An arginine on a helix of the target, an HTH LytTR-type domain-containing protein, is the most distinctive residue of this site: the starting binder meets it with nonpolar packing, hydrogen bonding and an opposite charge all at once. Around it lie more basic residues and a hydrophobic patch. Our binder is a helical minibinder of 63 residues. All structures and binding outcomes here are computed predictions, and none comes from an assay.

The target: MKVTFEMSDAYDEALVQIYANAMTDQIREIIQICSEETQGTLFGFKKEQLIPIQKEEMVRFFSLEKKTYCETESETLLIKEVLYKLEERFTHMIRISNSEMINPDFIKDLELSLAGTIKVNLKNGEQTYTSRRYMKEFKRRLGI

The starting binder: SPEAELARVEAELEALVAGFSPEQRRRYFDLTVDIFSDGADRGGDDPASIAALLSELISKLRQ

Backbone model:
């Protein structure tokens, strides 16, 4: 099977076309990967690997330098989607700032900061903060 | 300076809340969310704006 890849600003969306004289198990696997990408399974990128991410594995999504990342319990993966689209798709996540949303299942505890924000201590030992604009909705989503 | 005023107000708040009971800490939490969430539309993250919001919080905590 020959594969080529060309990157250009001229392309709006990625397109996969397969030209073959027969359906093979490899072709079925490729079609399944593409279908899962469009049907709900989120994939993250680490070096040359695509890694599927289940909802239960998502600790947080964050934007840094115009790139979006998903942190799991074990690793941080590049996500090729913008944060607001991920927020619409993954309604179990809670937005806490312009650049971050978290999974409430991974909250260990909350603290008030002297800067008037909520410090969120995560079960993985990491910490983050709500911005002021998101604090009221964050409190509401948690039922506290 | 605005930075000095902020530091003074932060120290005042820290001293005020140091001995809070669980009920007082809950009220402190609720007021912080209300004041800082509402205040986000009126000011930025500059020291003077934060100091004003903290002063309002301290005033309400002492009522």
């Amino acid at each position: 099977m020959k594969v080529t890849f060309e990157m250009s600003d001229a392309y709006d969306e990625a397109l996969v076309q397969i030209y073959a004289n027969a359906m093979t198990d490899q072709i079925r696997e490729i079609i399944q990967i593409c279908s899962e990408e469009t049907q709900g399974t989120l994939f993250g990128f680490k070096k040359e690997q695509l890694i599927p991410i289940q909802k239960e594995e998502m600790v947080r999504f964050f934007s840094l330098e115009k790139k979006t990342y998903c942190e799991t319990e074990s690793e941080t993966l590049l996500i090729k989607e913008v944060l607001y689209k991920l927020e619409e798709r993954f309604t179990h996540m809670i937005r806490i700032s312009n650049s971050e949303m978290i999974n409430p299942d991974f909250i260990k505890d909350l603290e008030l900061s002297l800067a008037g924000t909520i410090k969120v201590n995560l079960k993985n030992g990491e910490q983050t903060y709500t911005s002021r604009r998101y604090m009221k909705e964050f409190k509401r989503r948690l039922g506290i | 300076s605005p930075e000095a005023e902020l530091a003074r107000v932060e120290a005042e708040l820290e001293a005020l809340v140091a001995g809070f009971s669980p009920e007082q800490r809950r009220r402190y939490f609720d007021l912080t969310v209300d004041i800082f969430s509402d205040g986000a539309d009126r000011g930025g993250d500059d020291p003077a704006s934060i100091a004003a919001l903290l002063s309002e919080l301290i005033s309400k905590l002492r009522q």

Residues numbered above 100 belong to the target, and every replacement is made in the binder. The binder's first helix rests against target L114. Its second runs from target L112 and I118 along the helix bearing K139, K136, M135, R133 and our arginine, R132.

Problem: True or false: the E10Q design binds the target less tightly than the starting binder does.

Solution: False; it is predicted to bind more tightly. Glutamate and glutamine both lie against L114 from the first helix, but glutamine's amide can also donate a hydrogen bond to that leucine's backbone. This plausibly outweighs the packing lost between binder A40 and target R133. We carry E10Q forward.

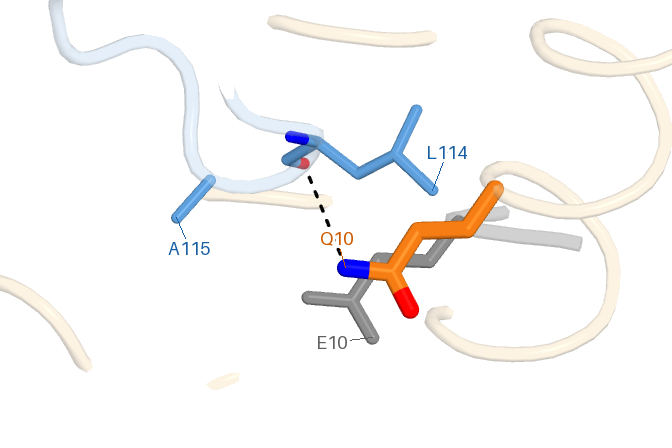
E10Q, with the old side chain in gray, the new one in orange, and target L114 and A115 in blue. Dashes in these pictures mark polar contacts in a single prediction; some don't hold up in repeat predictions, and the text doesn't count them.

Problem: How does Y28R affect the thermodynamic favourability of binding?

Solution: In the prediction it is about the same as for the best design so far. Tyrosine on the second helix leans on target L112, and so does arginine, whose long hydrocarbon stem may stand in for the ring. We keep Y28.

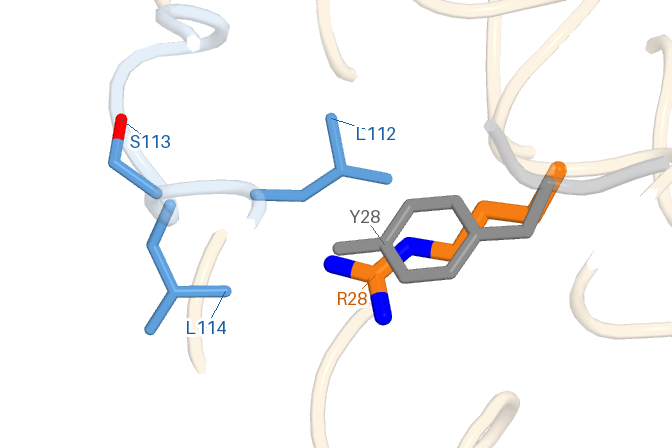
Y28R beside target L112, S113 and L114.

Problem: Judge the G44S design: does binding drop?

Solution: No, computed binding holds steady. This loop residue hydrogen-bonds to target R132 through its backbone, which serine offers just as glycine does. Serine is not adopted.

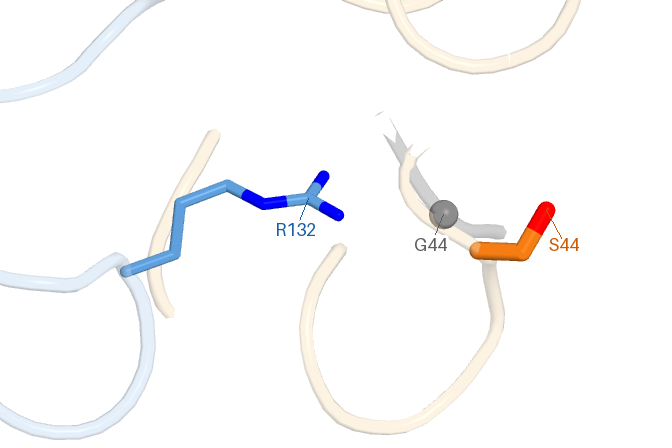
G44S with target R132.

Problem: True or false: D41W binds less tightly than the best design so far.

Solution: False; predicted binding is roughly equal. Aspartate, late in the second helix, forms a salt bridge with target R133, whereas tryptophan finds no lasting partner. That bridge appears dispensable, but with nothing gained, D41 stays.

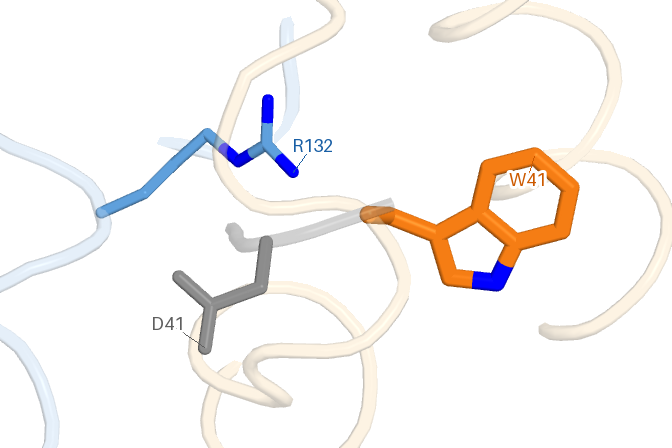
D41W near target R132, with the old binder laid onto the new pose.

Problem: What does F36M do to the favourability of binding?

Solution: It goes up in the model. Both side chains reach from the second helix to target G116, R132 and M135. With methionine, however, binder S37 gains a hydrogen bond to the R132 backbone, and A40 settles against R133 again. Perhaps a flexible chain lets the helix seat better than a rigid ring does. F36M joins E10Q.

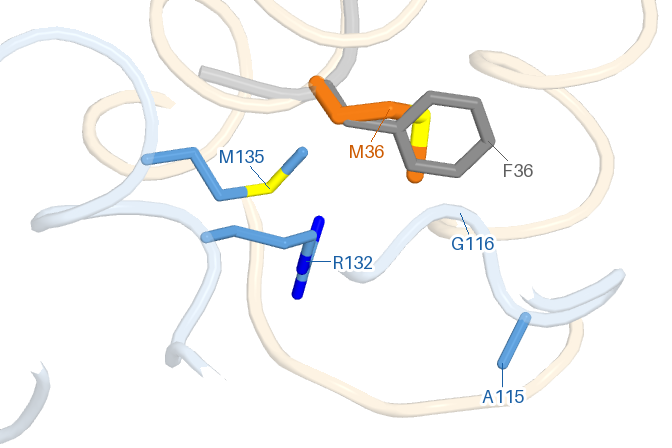
F36M among target A115, G116, R132 and M135.

Problem: Consider E14A: does binding fall?

Solution: No, it is predicted to stay level. Glutamate on the first helix touches target L114, and alanine preserves that contact, suggesting that the acid group contributes little. We retain E14.

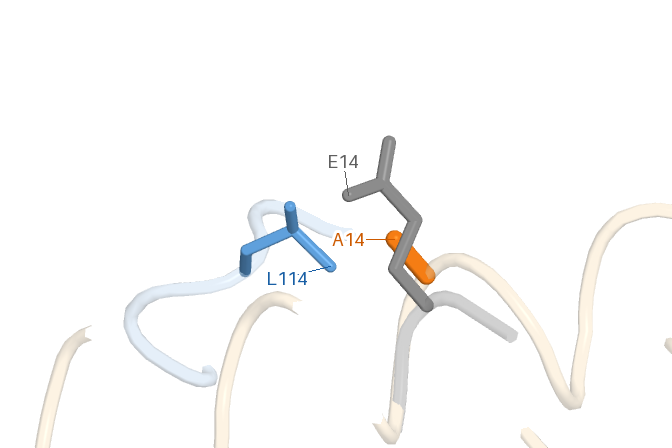
E14A next to target L114.

Problem: True or false: reversing that charge with E14R loosens binding.

Solution: False; modelled binding is about equal. Arginine rests on L114 as glutamate does, and a leucine side chain has no charge with which to prefer either. E14 remains.

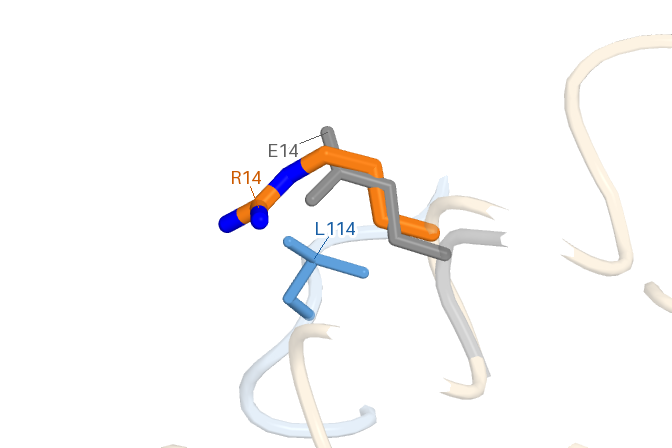
E14R next to target L114.

Problem: How is the favourability of binding affected by the bulky E14W?

Solution: By computation, it is essentially unaffected. Tryptophan meets the same L114 and acquires no other partner. Position 14 seems tolerant of both size and charge, and we leave it as glutamate.

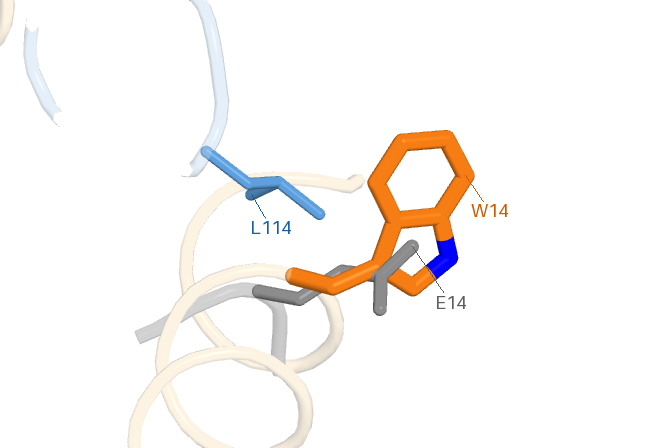
E14W next to target L114.

Problem: Judge V33D: does binding to the target drop?

Solution: Yes, predicted binding drops steeply. Valine, midway along the second helix, nestles among target M135, K136 and K139. The aspartate design cannot be placed reliably on the target, so its contacts are unknown. Lysines might seem to invite an acid, but valine probably uses their hydrocarbon stems, and burying a charge there would be costly. We keep V33.

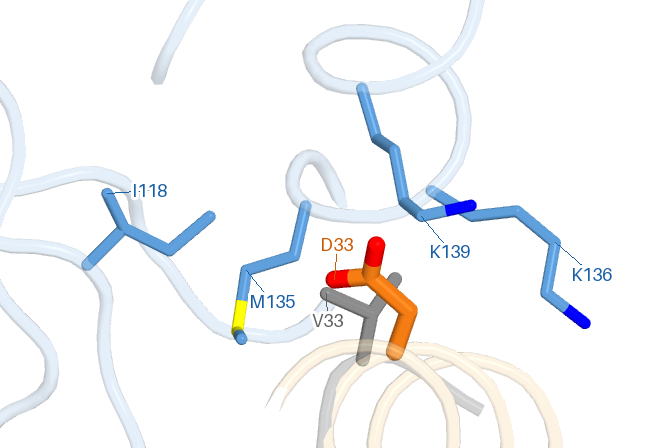
V33D laid onto the earlier design's pose, with target I118, M135, K136 and K139.

Problem: True or false: D30E binds less tightly than the best design so far.

Solution: False; expected binding is much the same. Either acid on the second helix pairs with target K139, whose flexibility presumably accommodates the extra length. D30 stays.

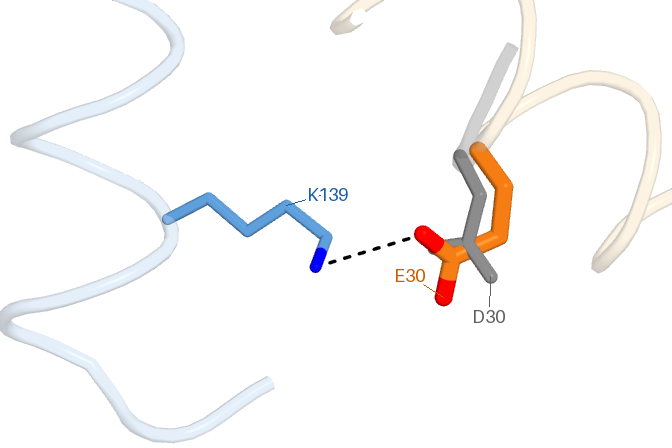
D30E with target K139.

Problem: How does the favourability of binding respond to T32N?

Solution: It hardly moves in the prediction. Asparagine keeps threonine's contacts from the second helix to target L112 and G116, and adds a hydrogen bond to the G116 backbone. The backbone of binder G43 also bonds to R132, but S37 loses its bond to that arginine. Gains and losses may cancel, and we retain T32.

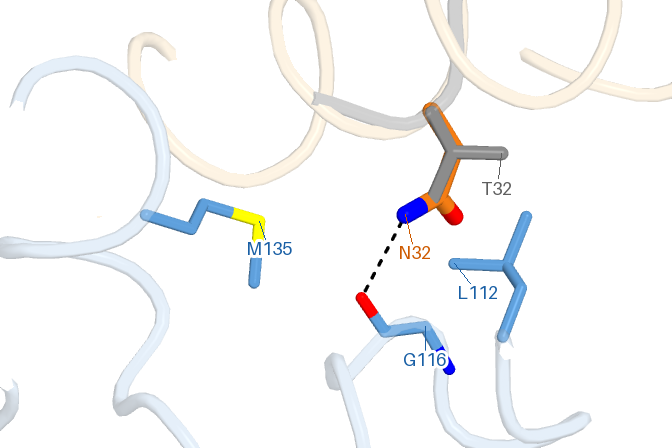
T32N with target L112, G116 and M135.

Problem: Weigh up G44E: does binding decline?

Solution: No, computed binding climbs. The loop keeps its backbone hydrogen bond to target R132. Elsewhere, the backbones of binder M36 and A40 gain hydrogen bonds to R132 and R133 respectively, while M36 leaves M135. The glutamate side chain has no direct partner, so it may act through longer-range attraction to the arginines or a shift in seating. We carry E10Q+F36M+G44E forward.

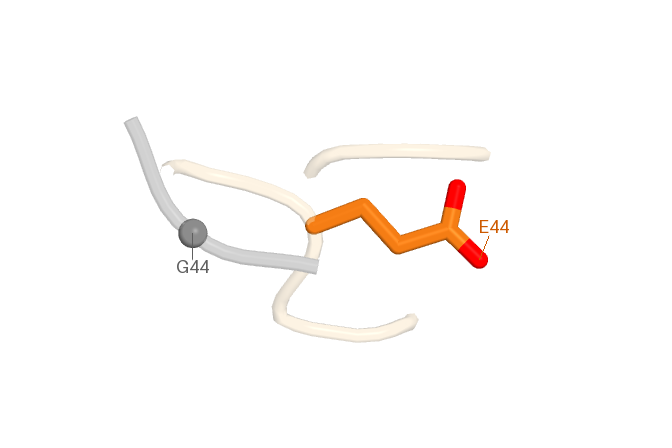
G44E, with the old binder laid onto the new pose and no target residue near enough to draw.

Problem: True or false: E44N binds less tightly than the best design so far.

Solution: True, it is predicted to bind less tightly. The backbone bond to R132 survives and binder M36 even regains M135, so the contacts do not explain the decline. Since neutral serine only matches glycine and neutral asparagine trails glutamate, we may infer that negative charge helps here.

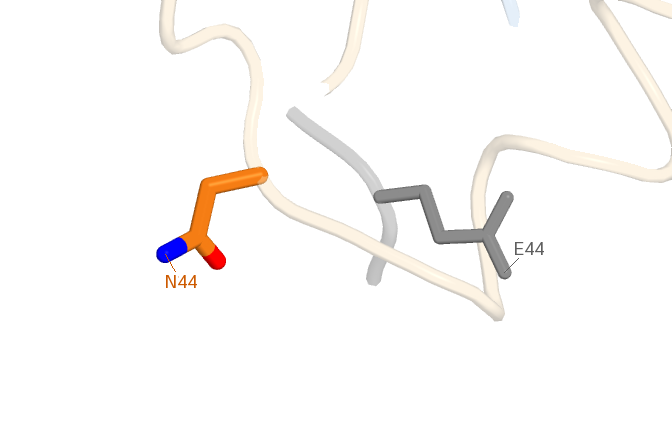
E44N, with no target residue near enough to draw.

Problem: What happens to the favourability of binding with F29S?

Solution: It goes down sharply in the model. Phenylalanine extends from the second helix into a cluster of target L112, I118, K139 and I144, while serine merely grazes L112. Binder R26 no longer sits near the like-charged K139, but any relief is apparently small beside the loss of hydrophobic packing. F29 stays.

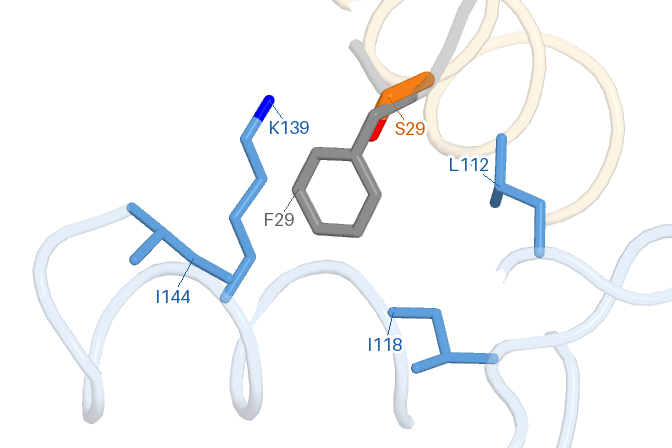
F29S among target L112, I118, K139 and I144.

Problem: Judge Q10M: does binding weaken?

Solution: No, predicted binding holds. Methionine lies against L114 but lacks glutamine's hydrogen bond, which refines our earlier reading. What the two share, unlike the original glutamate, is neutrality, so shedding the charge may matter more than making the bond. We keep Q10.

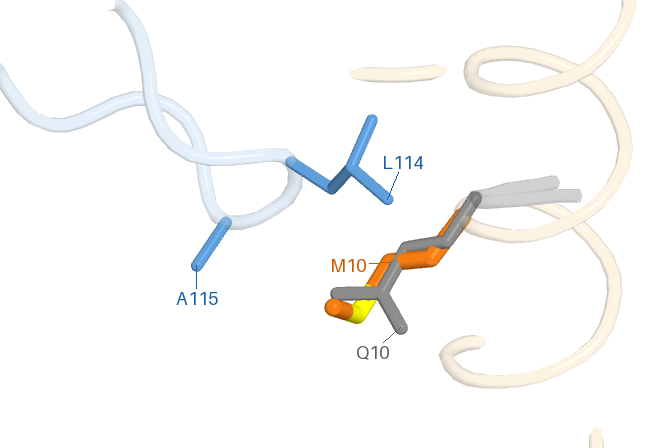
Q10M beside target L114 and A115.

Problem: True or false: D34E loosens the hold on the target.

Solution: False; computed binding is roughly equal. Aspartate on the second helix scarcely reaches target K136, whereas the longer glutamate forms a salt bridge with it. Such pairs often earn little when water competes for both charges, which may be the case here. D34 remains.

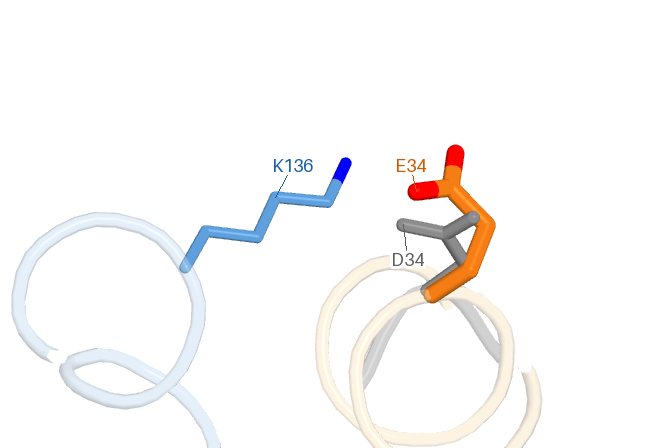
D34E with target K136.

Problem: How does Y28W affect the favourability of binding?

Solution: It is predicted to be practically unchanged. Tryptophan covers L112 as tyrosine does, while binder Q10 loses its hydrogen bond to L114, again suggesting that this bond is not essential. We keep Y28.

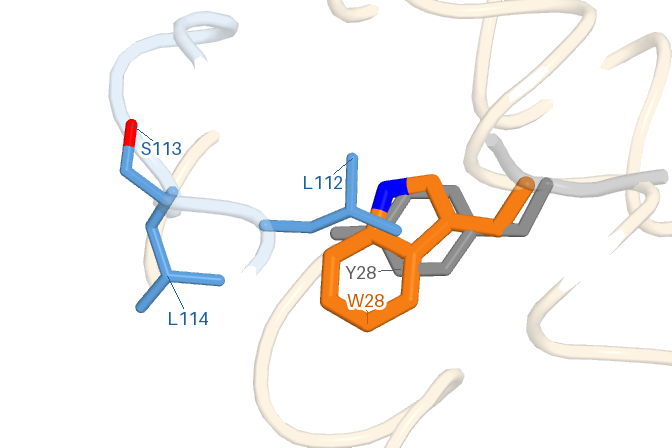
Y28W beside target L112, S113 and L114.

Problem: Assess D30N: does binding drop?

Solution: No, it holds steady in the model. The salt bridge to target K139 dwindles to a faint touch, but binder R26 also ceases to crowd that lysine. Either the bridge is worth little or the eased repulsion offsets its loss. D30 stays.

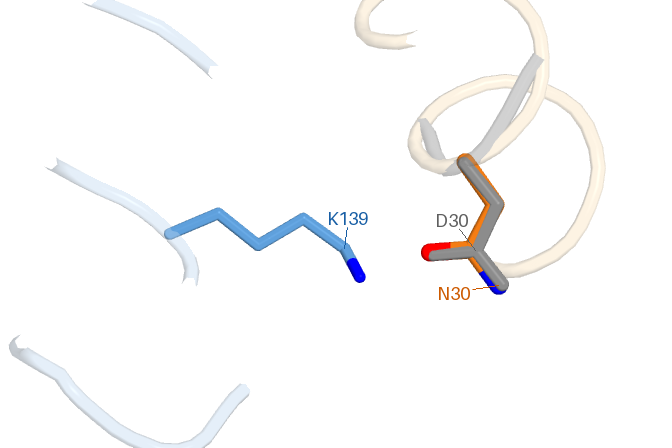
D30N with target K139.

Problem: True or false: V33L binds less tightly than the best design so far.

Solution: True, and the predicted loss is large. Leucine keeps target M135 and K139 and reaches I118, but gives up K136. With aspartate also faring badly, the likely lesson is that this spot needs both nonpolar character and valine's compact shape. We retain V33.

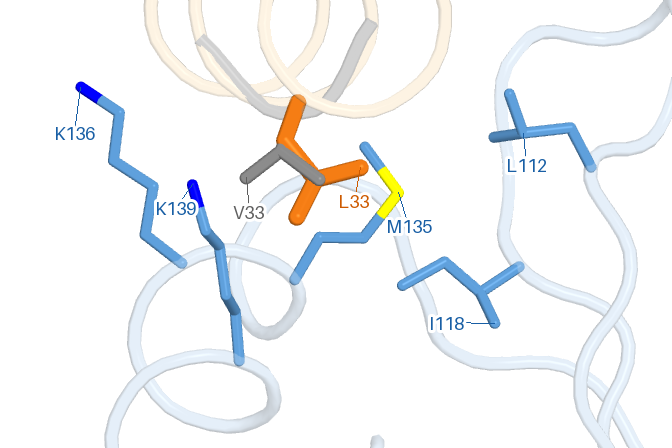
V33L among target L112, I118, M135, K136 and K139.

The best design overall is E10Q+F36M+G44E, predicted to bind far better than the start, with a confidently modelled interface.

Its sequence: SPEAELARVQAELEALVAGFSPEQRRRYFDLTVDIMSDGADRGEDDPASIAALLSELISKLRQ

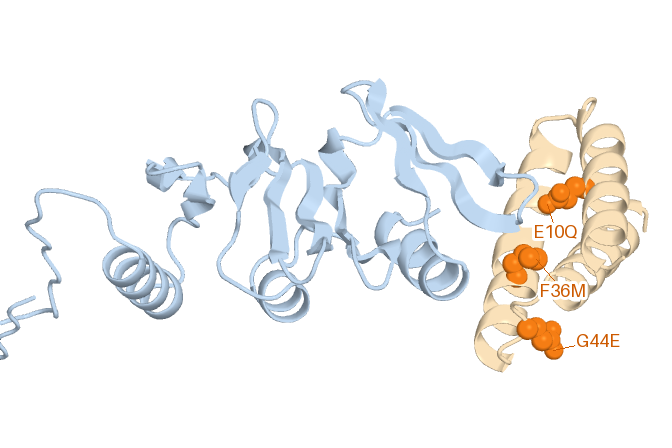
The final complex, with the target in pale blue, the binder in pale orange, and the side chains of E10Q+F36M+G44E as orange spheres.

What, then, does this target want? The predictions favour a hydrophobic centre on the binder's second helix: a large nonpolar side chain such as F29 against target L112, I118 and I144, and compact V33 against M135 and the neighbouring lysines. Around that centre they prefer flexible methionine to phenylalanine at 36, uncharged glutamine or methionine at 10 beside target L114, and glutamate at loop position 44, whose backbone meets R132.

Binder positions 14, 28 and 32 tolerate the replacements tried, and individual salt bridges from 30, 34 or 41 make little difference to predicted binding. What the predictions advise against is shrinking F29 to a small polar residue, putting a charge or a longer side chain at 33, and giving up the acid at 44.